Side-chain swaps in a minibinder against an ASCH domain protein

The target is an ASCH domain-containing protein from the Rhizobium/Agrobacterium group, and its sequence here may cover just one domain: MQNMIVADNHMASVENGTKTIAVRVGYCTVKPGPLEIRSASGCWPTTPVHVVSVQRKSISALSSDELSQSGFSNVNTLVKQLQPAHPCLSTDSDVTVINWKVAS

The binder is a 77-residue helical miniprotein that starts as: GLSEDEYFKLLEKEVKKYKKEIKKLKKQGLSNKEIANILIKKVRKNNPALMTALLLDANYPPQVIEQIFVGIIKKLQ

Modelled complex:
């Protein structure tokens, strides 16, 4: 079973279904199908979800809804948070958008 | 690239090398977060390839890396 780690402070939103998107810089190994979302510290129970799509697109192509559902207020905030680890990151850079629904 | 579970297991193994130091710091009254930040600096120095892989390949921002360290440190009580 594939898994994905999410920051502890986002786990409530994952569990209640308001966070349904994760954005990763570049390639991500997650595939459509079953996925267990784990809290980074292990302080939350894992949340089973079903990945419905995995899309590659530029950061500039992210919609406001995609940004909100991934936990960012705007594209500039996303770039600033990731830039220390990715110094060449720009709005033209590719990300992987992982979209899921909470398993029923 | 590795799966997220494989990256987690690598990091867990690395943190376990510091088990005695973690116990010492807990006895001194440091919080798990304070201990995590000390260990992050040590792992960055002693195993920079792992830290680079976590940041760039696993795509974990520093906040998430800190939380993972906290979780592993809690387990080593």
């Amino acid at each position: 079973m594939q898994n994905m780690i999410v920051a502890d402070n986002h786990m409530a939103s994952v569990e209640n279904g308001t966070k349904t998107i994760a954005v990763r810089v570049g390639y991500c190994t997650v595939k459509p199908g079953p996925l267990e979302i784990r809290s980074a510290s292990g302080c939350w129970p894992t949340t089973p979800v079903h990945v419905v799509s995995v899309q590659r697109k530029s950061i500039s192509a992210l919609s406001s809804d995609e940004l909100s559902q991934s936990g960012f207020s705007n594209v500039n905030t996303l770039v600033k948070q990731l830039q220390p680890a990715h110094p060449c990151l720009s709005t033209d850079s590719d990300v992987t958008v992982i979209n899921w629904k909470v398993a029923s | 690239g590795l799966s997220e579970d494989e990256y987690f297991k690598l990091l867990e193994k690395e943190v376990k090398k510091y088990k005695k130091e973690i116990k010492k710091l807990k006895k001194q009254g440091l919080s798990n977060k304070e201990i995590a930040n000390i260990l992050i600096k040590k792992v960055r120095k002693n195993n920079p390839a792992l830290m680079t892989a976590l940041l760039l390949d696993a795509n974990y921002p520093p906040q998430v890396i800190e939380q993972i360290f906290v979780g592993i440190i809690k387990k080593l009580q």

The site on the target includes strand residues Asn3, Met4, Ile5, Arg24, Val25 and Arg38, loop residues Ala7, Tyr27, Ala40 and His86, and helix residues Asp8, Asn9, Pro84 and Ala85. All structures and binding effects here are computed rather than measured, and may be mistaken. Each round is compared with the parent sequence, the best design up to that point.

Round 1. Q: Binder Asn59, in a loop, rests against target Arg24 and Val25 and hydrogen-bonds to the Val25 backbone. What does Asn59 to Tyr do? A: Predicted binding is reduced, and Asn stays. The variant has no reliable placement on the target, but a bulky ring probably cannot reproduce the small amide's hydrogen bond.

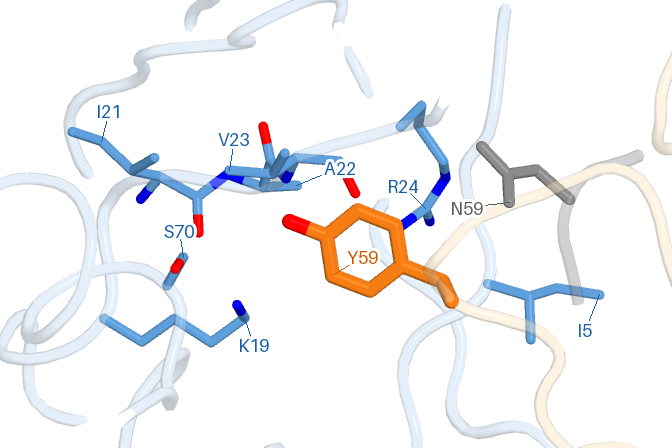
Asn59 to Tyr, overlaid on the parent's pose near target Val23 and Arg24, with the old side chain gray, the new one orange and target residues blue. Each close-up shows one of several predicted models, with close polar atoms joined by dashes; only those that persist from model to model count as bonds in the text.

Round 2. Q: In binder helix 4, Gln63 hydrogen-bonds to target Asn9, while Gln67 bonds to the backbone of target Asp8 and touches Asp8 and Ala40. How do Gln63 to Tyr and Gln67 to Arg fare together? A: The pair ranks worse and is dropped. Its bound position is uncertain. Either larger side chain could disrupt a glutamine's hydrogen bond.

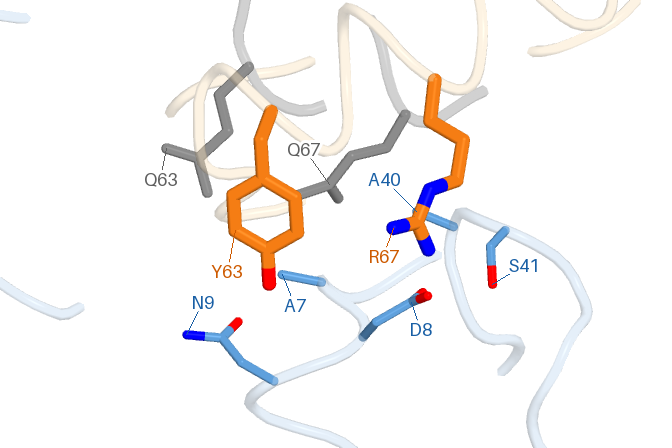
Gln63 to Tyr and Gln67 to Arg, with target Asp8, Asn9 and Ala40.

Round 3. Q: Glu4, in binder helix 1, touches target Met4, hydrogen-bonds to the Ile5 backbone and forms a salt bridge with Arg24. What follows from Glu4 to Asp plus Gln67 to Ile, beside target Asp8 and Ala40? A: The modelled interaction gets weaker, so the parent sequence stands. No dependable complex emerges. Isoleucine lacks glutamine's hydrogen-bonding group and aspartate shortens the acid's reach, but this round cannot separate their effects.

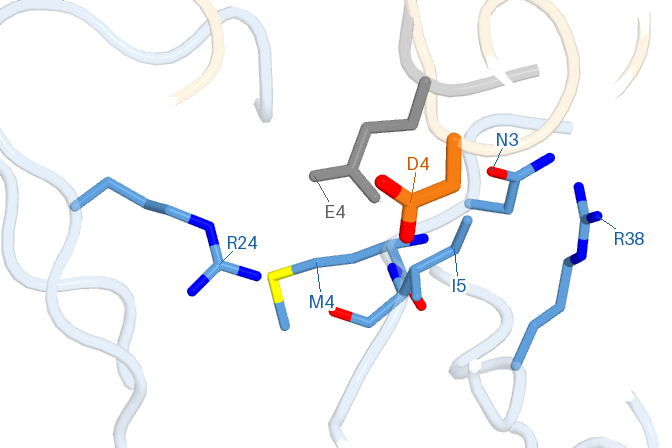
Glu4 to Asp, overlaid on the parent's pose near target Met4, Ile5 and Arg24.

Round 4. Q: What about Gln67 to Phe alone, replacing the binder amide that bonds to the target's Asp8 backbone? A: It ranks worse and is set aside. The new contacts are unresolved, though a nonpolar ring cannot supply that hydrogen bond, which may explain the loss.

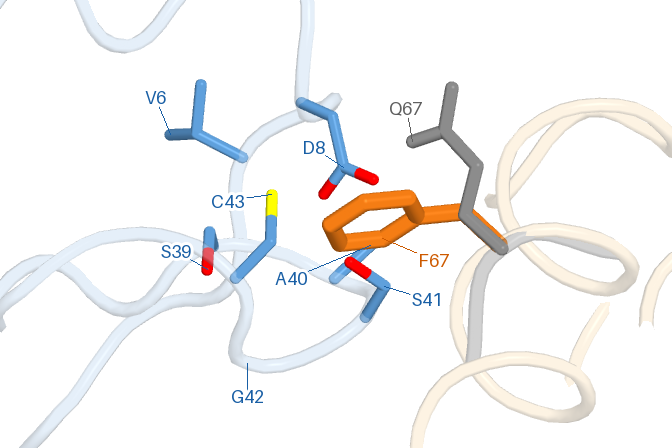
Gln67 to Phe, overlaid on the parent's pose near target Asp8, Ala40 and Ser41.

Round 5. Q: Binder Ile68 lies against target Ile5 and Ala40, next to Gln67 and its bond to target Asp8. What comes of Gln67 to Val with Ile68 to Trp? A: Predicted binding is reduced, and neither swap is kept. The binder cannot be placed with confidence. Valine gives up the hydrogen bond and tryptophan may crowd the patch, so either could be responsible.

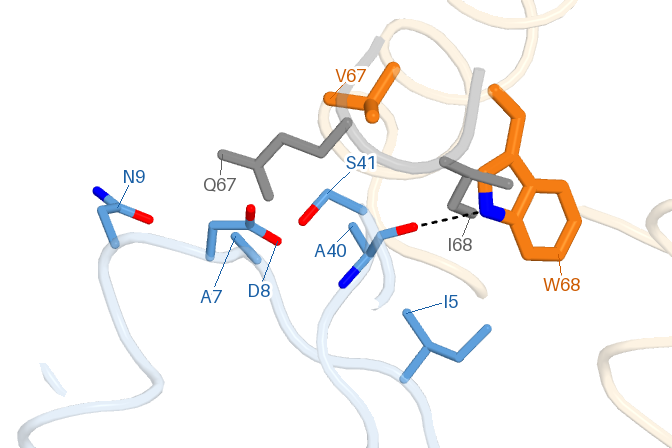
Gln67 to Val and Ile68 to Trp, with target Ile5, Asp8 and Ala40.

Round 6. Q: Binder loop residue Tyr60 leans on target Ile5. What happens when Tyr60 to Phe removes its hydroxyl? A: Predicted binding is improved, and Phe60 enters the parent sequence. The ring still meets Ile5. Elsewhere, binder Phe8 now touches target Ile5 and Arg38, and binder Asp5 settles against target Asn3. A fully nonpolar ring probably suits Ile5 and may let helix 1 sit closer.

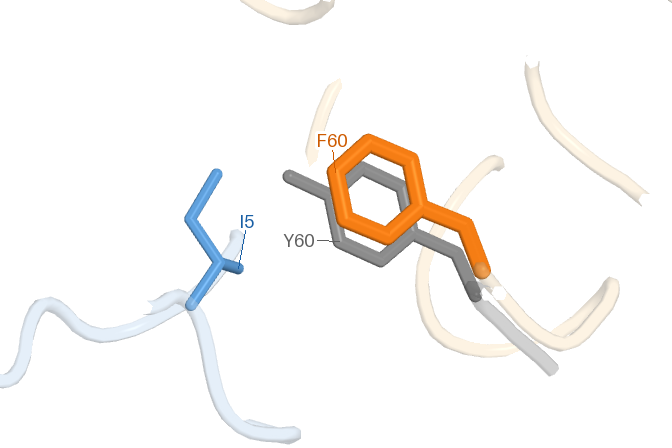
Tyr60 to Phe, with target Ile5.

Round 7. Q: Leu55, in binder helix 3, contacts target Ala85. How does Leu55 to Thr compare? A: Predicted binding is essentially unchanged, so Leu stays. Threonine also reaches Ala85, suggesting that this contact does not need a large hydrophobic side chain.

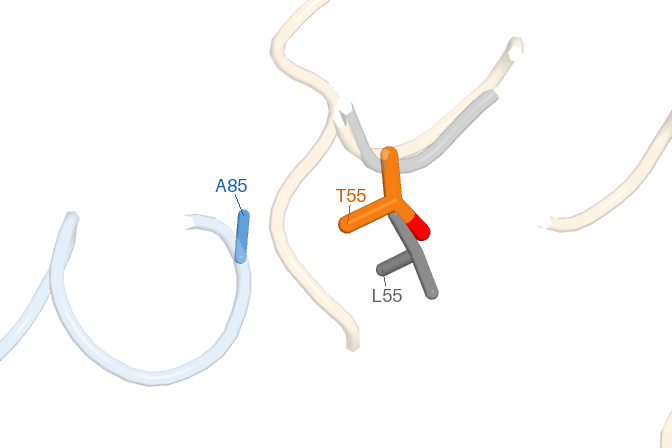
Leu55 to Thr, with target Ala85.

Round 8. Q: Asp5, in binder helix 1, touches and hydrogen-bonds to target Asn3 and forms a salt bridge with Arg38. What is the effect of Asp5 to Glu? A: The variant ranks about the same and is not adopted. The longer acid keeps the Asn3 interactions but loses the salt bridge, which may therefore contribute little.

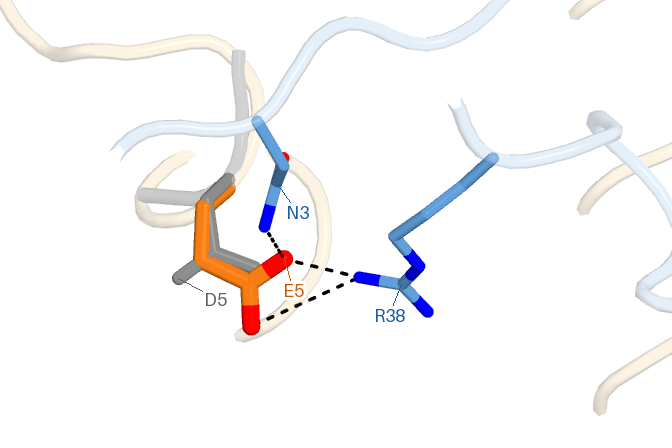
Asp5 to Glu, with target Asn3 and Arg38.

Round 9. Q: Binder Gln67 still meets target Asp8 and Ala40. What results from Gln67 to Lys, which brings a positive charge near that aspartate? A: The modelled interaction gets much weaker, and Gln remains. No trustworthy binding arrangement is found. Glutamine's hydrogen bond is to the Asp8 backbone, so a charge complementary to the side chain is probably a poor substitute for a well-placed amide.

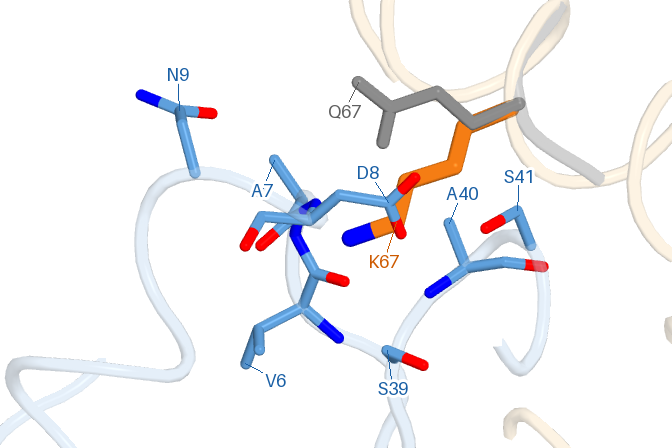
Gln67 to Lys, overlaid on the parent's pose near target Asp8, Asn9 and Ala40.

Round 10. Q: Binder Glu4 engages target Met4, Arg24 and the Ile5 backbone. How does Glu4 to Asp fare by itself? A: It ranks better and is carried forward. Aspartate keeps those interactions and also nestles against Ile5, so the shorter acid seems to fit more snugly. This points to Ile67 as the problem in round 3, although the parent sequence differs there.

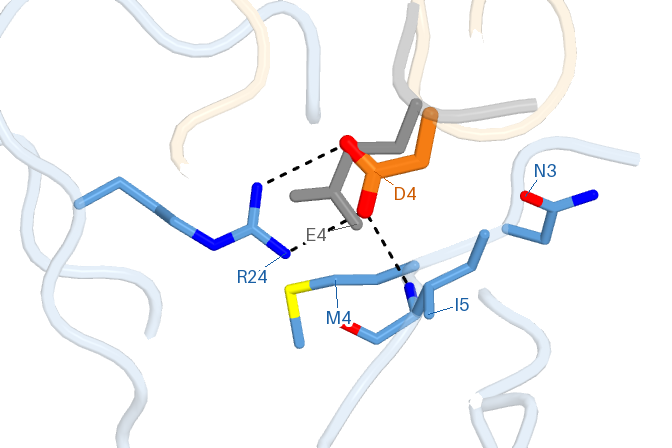
Glu4 to Asp, with target Met4, Ile5 and Arg24.

Round 11. Q: Binder Asp4 bonds to target Arg24 and the Ile5 backbone, while Leu56 in helix 3 only grazes target Ala85 and His86. What do Asp4 to Leu and Leu56 to Asn do together? A: Predicted binding is greatly reduced, and both are discarded. The complex is too uncertain to read. Leucine can make neither of aspartate's polar bonds, a plausible cause, but Asn56 may contribute too.

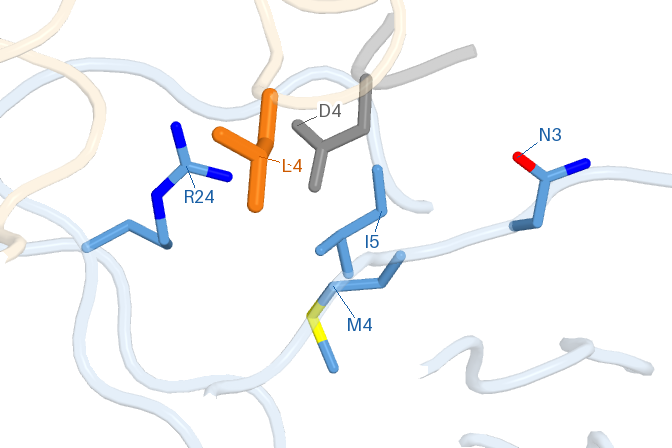
Asp4 to Leu, with target Met4, Ile5 and Arg24.

Round 12. Q: In the current parent sequence, binder Leu55 just brushes target Ala85 and His86. What does Leu55 to Thr do in this setting? A: The ranking hardly moves, and Leu is retained. Threonine sits against Ala85, as in round 7, and that contact alone seems to offer no advantage.

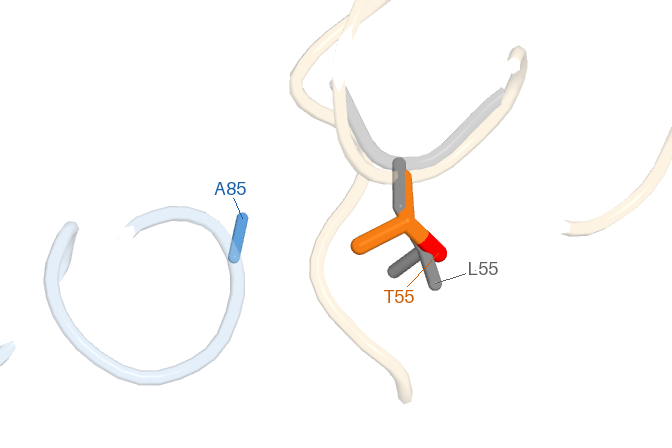
Leu55 to Thr, beside target Ala85.

Round 13. Q: Gly1, at the binder's tip, lightly touches target Thr29, and Ala58 in helix 3 skims target Arg24. What is the result of Gly1 to Ser with Ala58 to Gly? A: The modelled interaction gets stronger, and both swaps join the parent sequence. Ser1 rests on target Tyr27, while Gly58 stays at the fringe of Arg24. The new contact with the aromatic residue may help, but neither swap is tested alone.

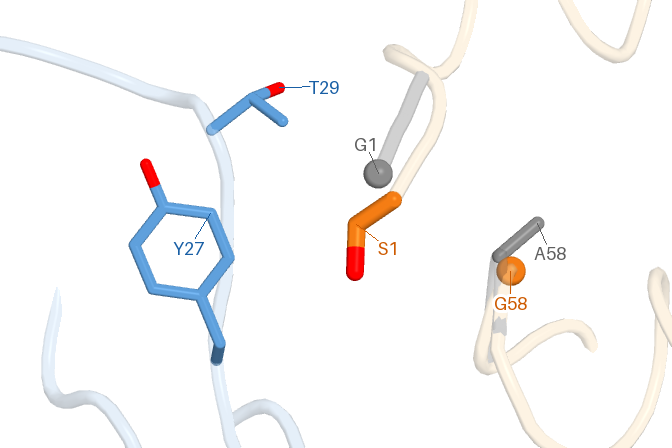
Gly1 to Ser and Ala58 to Gly, with target Tyr27 and Thr29.

Round 14. Q: Binder Leu55 now lies against target Ala85. What happens with Leu55 to Arg? A: Predicted binding is improved, and Arg55 is kept. Arginine preserves the contact and adds a hydrogen bond to the Ala85 backbone. That bond, seen with neither leucine nor threonine, is the likely source of the gain.

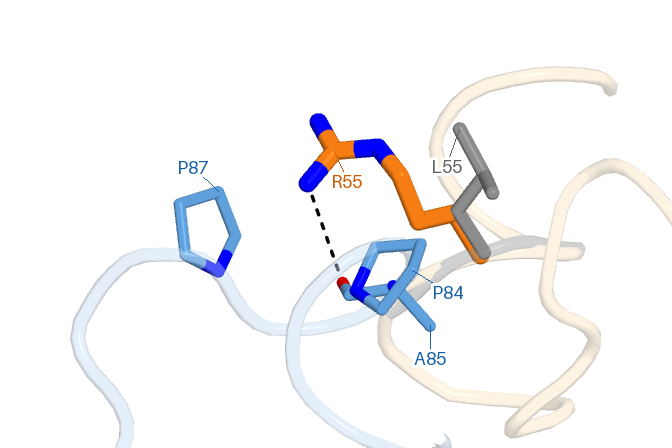
Leu55 to Arg, with target Pro84, Ala85 and Pro87.

Round 15. Q: Binder Asp4 touches target Met4 and Ile5 and bonds to Arg24 and the Ile5 backbone. How does Asp4 to Glu compare on this parent sequence? A: It ranks worse, so Asp stays. Glutamate holds the salt bridge, hydrogen bond and Met4 contact but no longer packs against Ile5. Together with round 10, this suggests that length matters even when charge is the same.

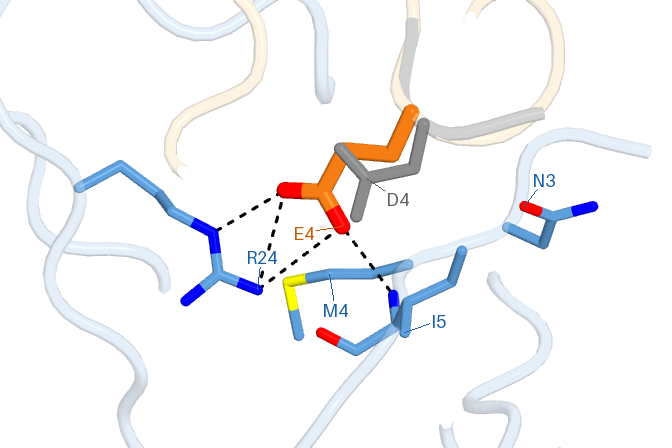
Asp4 to Glu, with target Met4, Ile5 and Arg24.

Round 16. Q: Binder Gln67 spans target Asp8 and Ala40, bonding to the Asp8 backbone. What does Gln67 to Pro do? A: The modelled interaction gets weaker, and the swap is dropped. Proline touches target Ala40 and Ser41 but loses Asp8. Hydrogen bonds appear elsewhere, a backbone one between binder Asp5 and target Asn3 and another from binder Gln63 to the target's Gln81 backbone. They apparently fail to compensate, and proline may also strain helix 4.

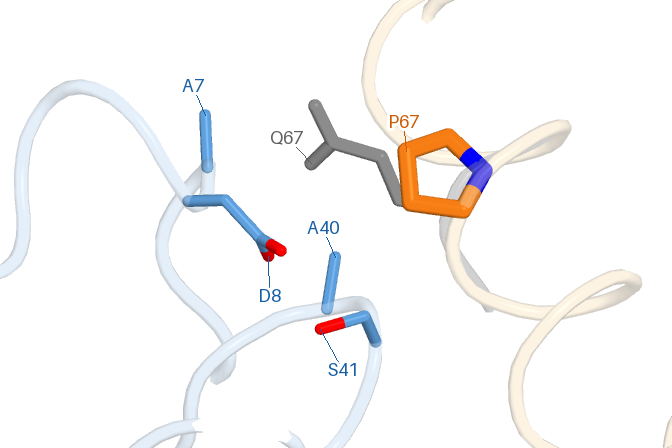
Gln67 to Pro, with target Asp8, Ala40 and Ser41.

The best design overall comes from round 14 and carries Gly1 to Ser, Glu4 to Asp, Leu55 to Arg, Ala58 to Gly and Tyr60 to Phe. It ranks far better than the start, and its interface is predicted with confidence. Its sequence is: SLSDDEYFKLLEKEVKKYKKEIKKLKKQGLSNKEIANILIKKVRKNNPALMTALRLDGNFPPQVIEQIFVGIIKKLQ

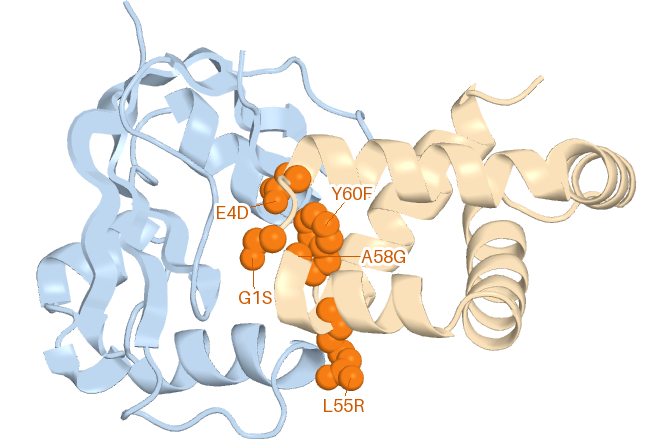
The whole final complex, with the target pale blue, the binder pale orange and side chains that differ from the start as orange spheres.

The predictions favor a binder that surrounds target Ile5 with nonpolar side chains, here Phe8, Phe60 and Ile68, with Phe preferred to Tyr at position 60. They also favor side chains that hydrogen-bond to the target's backbone: binder Asp4 to Ile5, Arg55 to Ala85, Asn59 to Val25 and Gln67 to Asp8. Position 4 does best with a short acid that also pairs with target Arg24, whereas position 5 accepts either acid. Binder Ser1 and Gly58 are supported only as a pair.

The predictions argue against replacing binder Gln67, whether with an aromatic ring, proline or especially lysine, and against tyrosine at position 59. Leucine at 4, asparagine at 56, tyrosine at 63 and tryptophan at 68 also call for caution, though each appears only alongside another swap.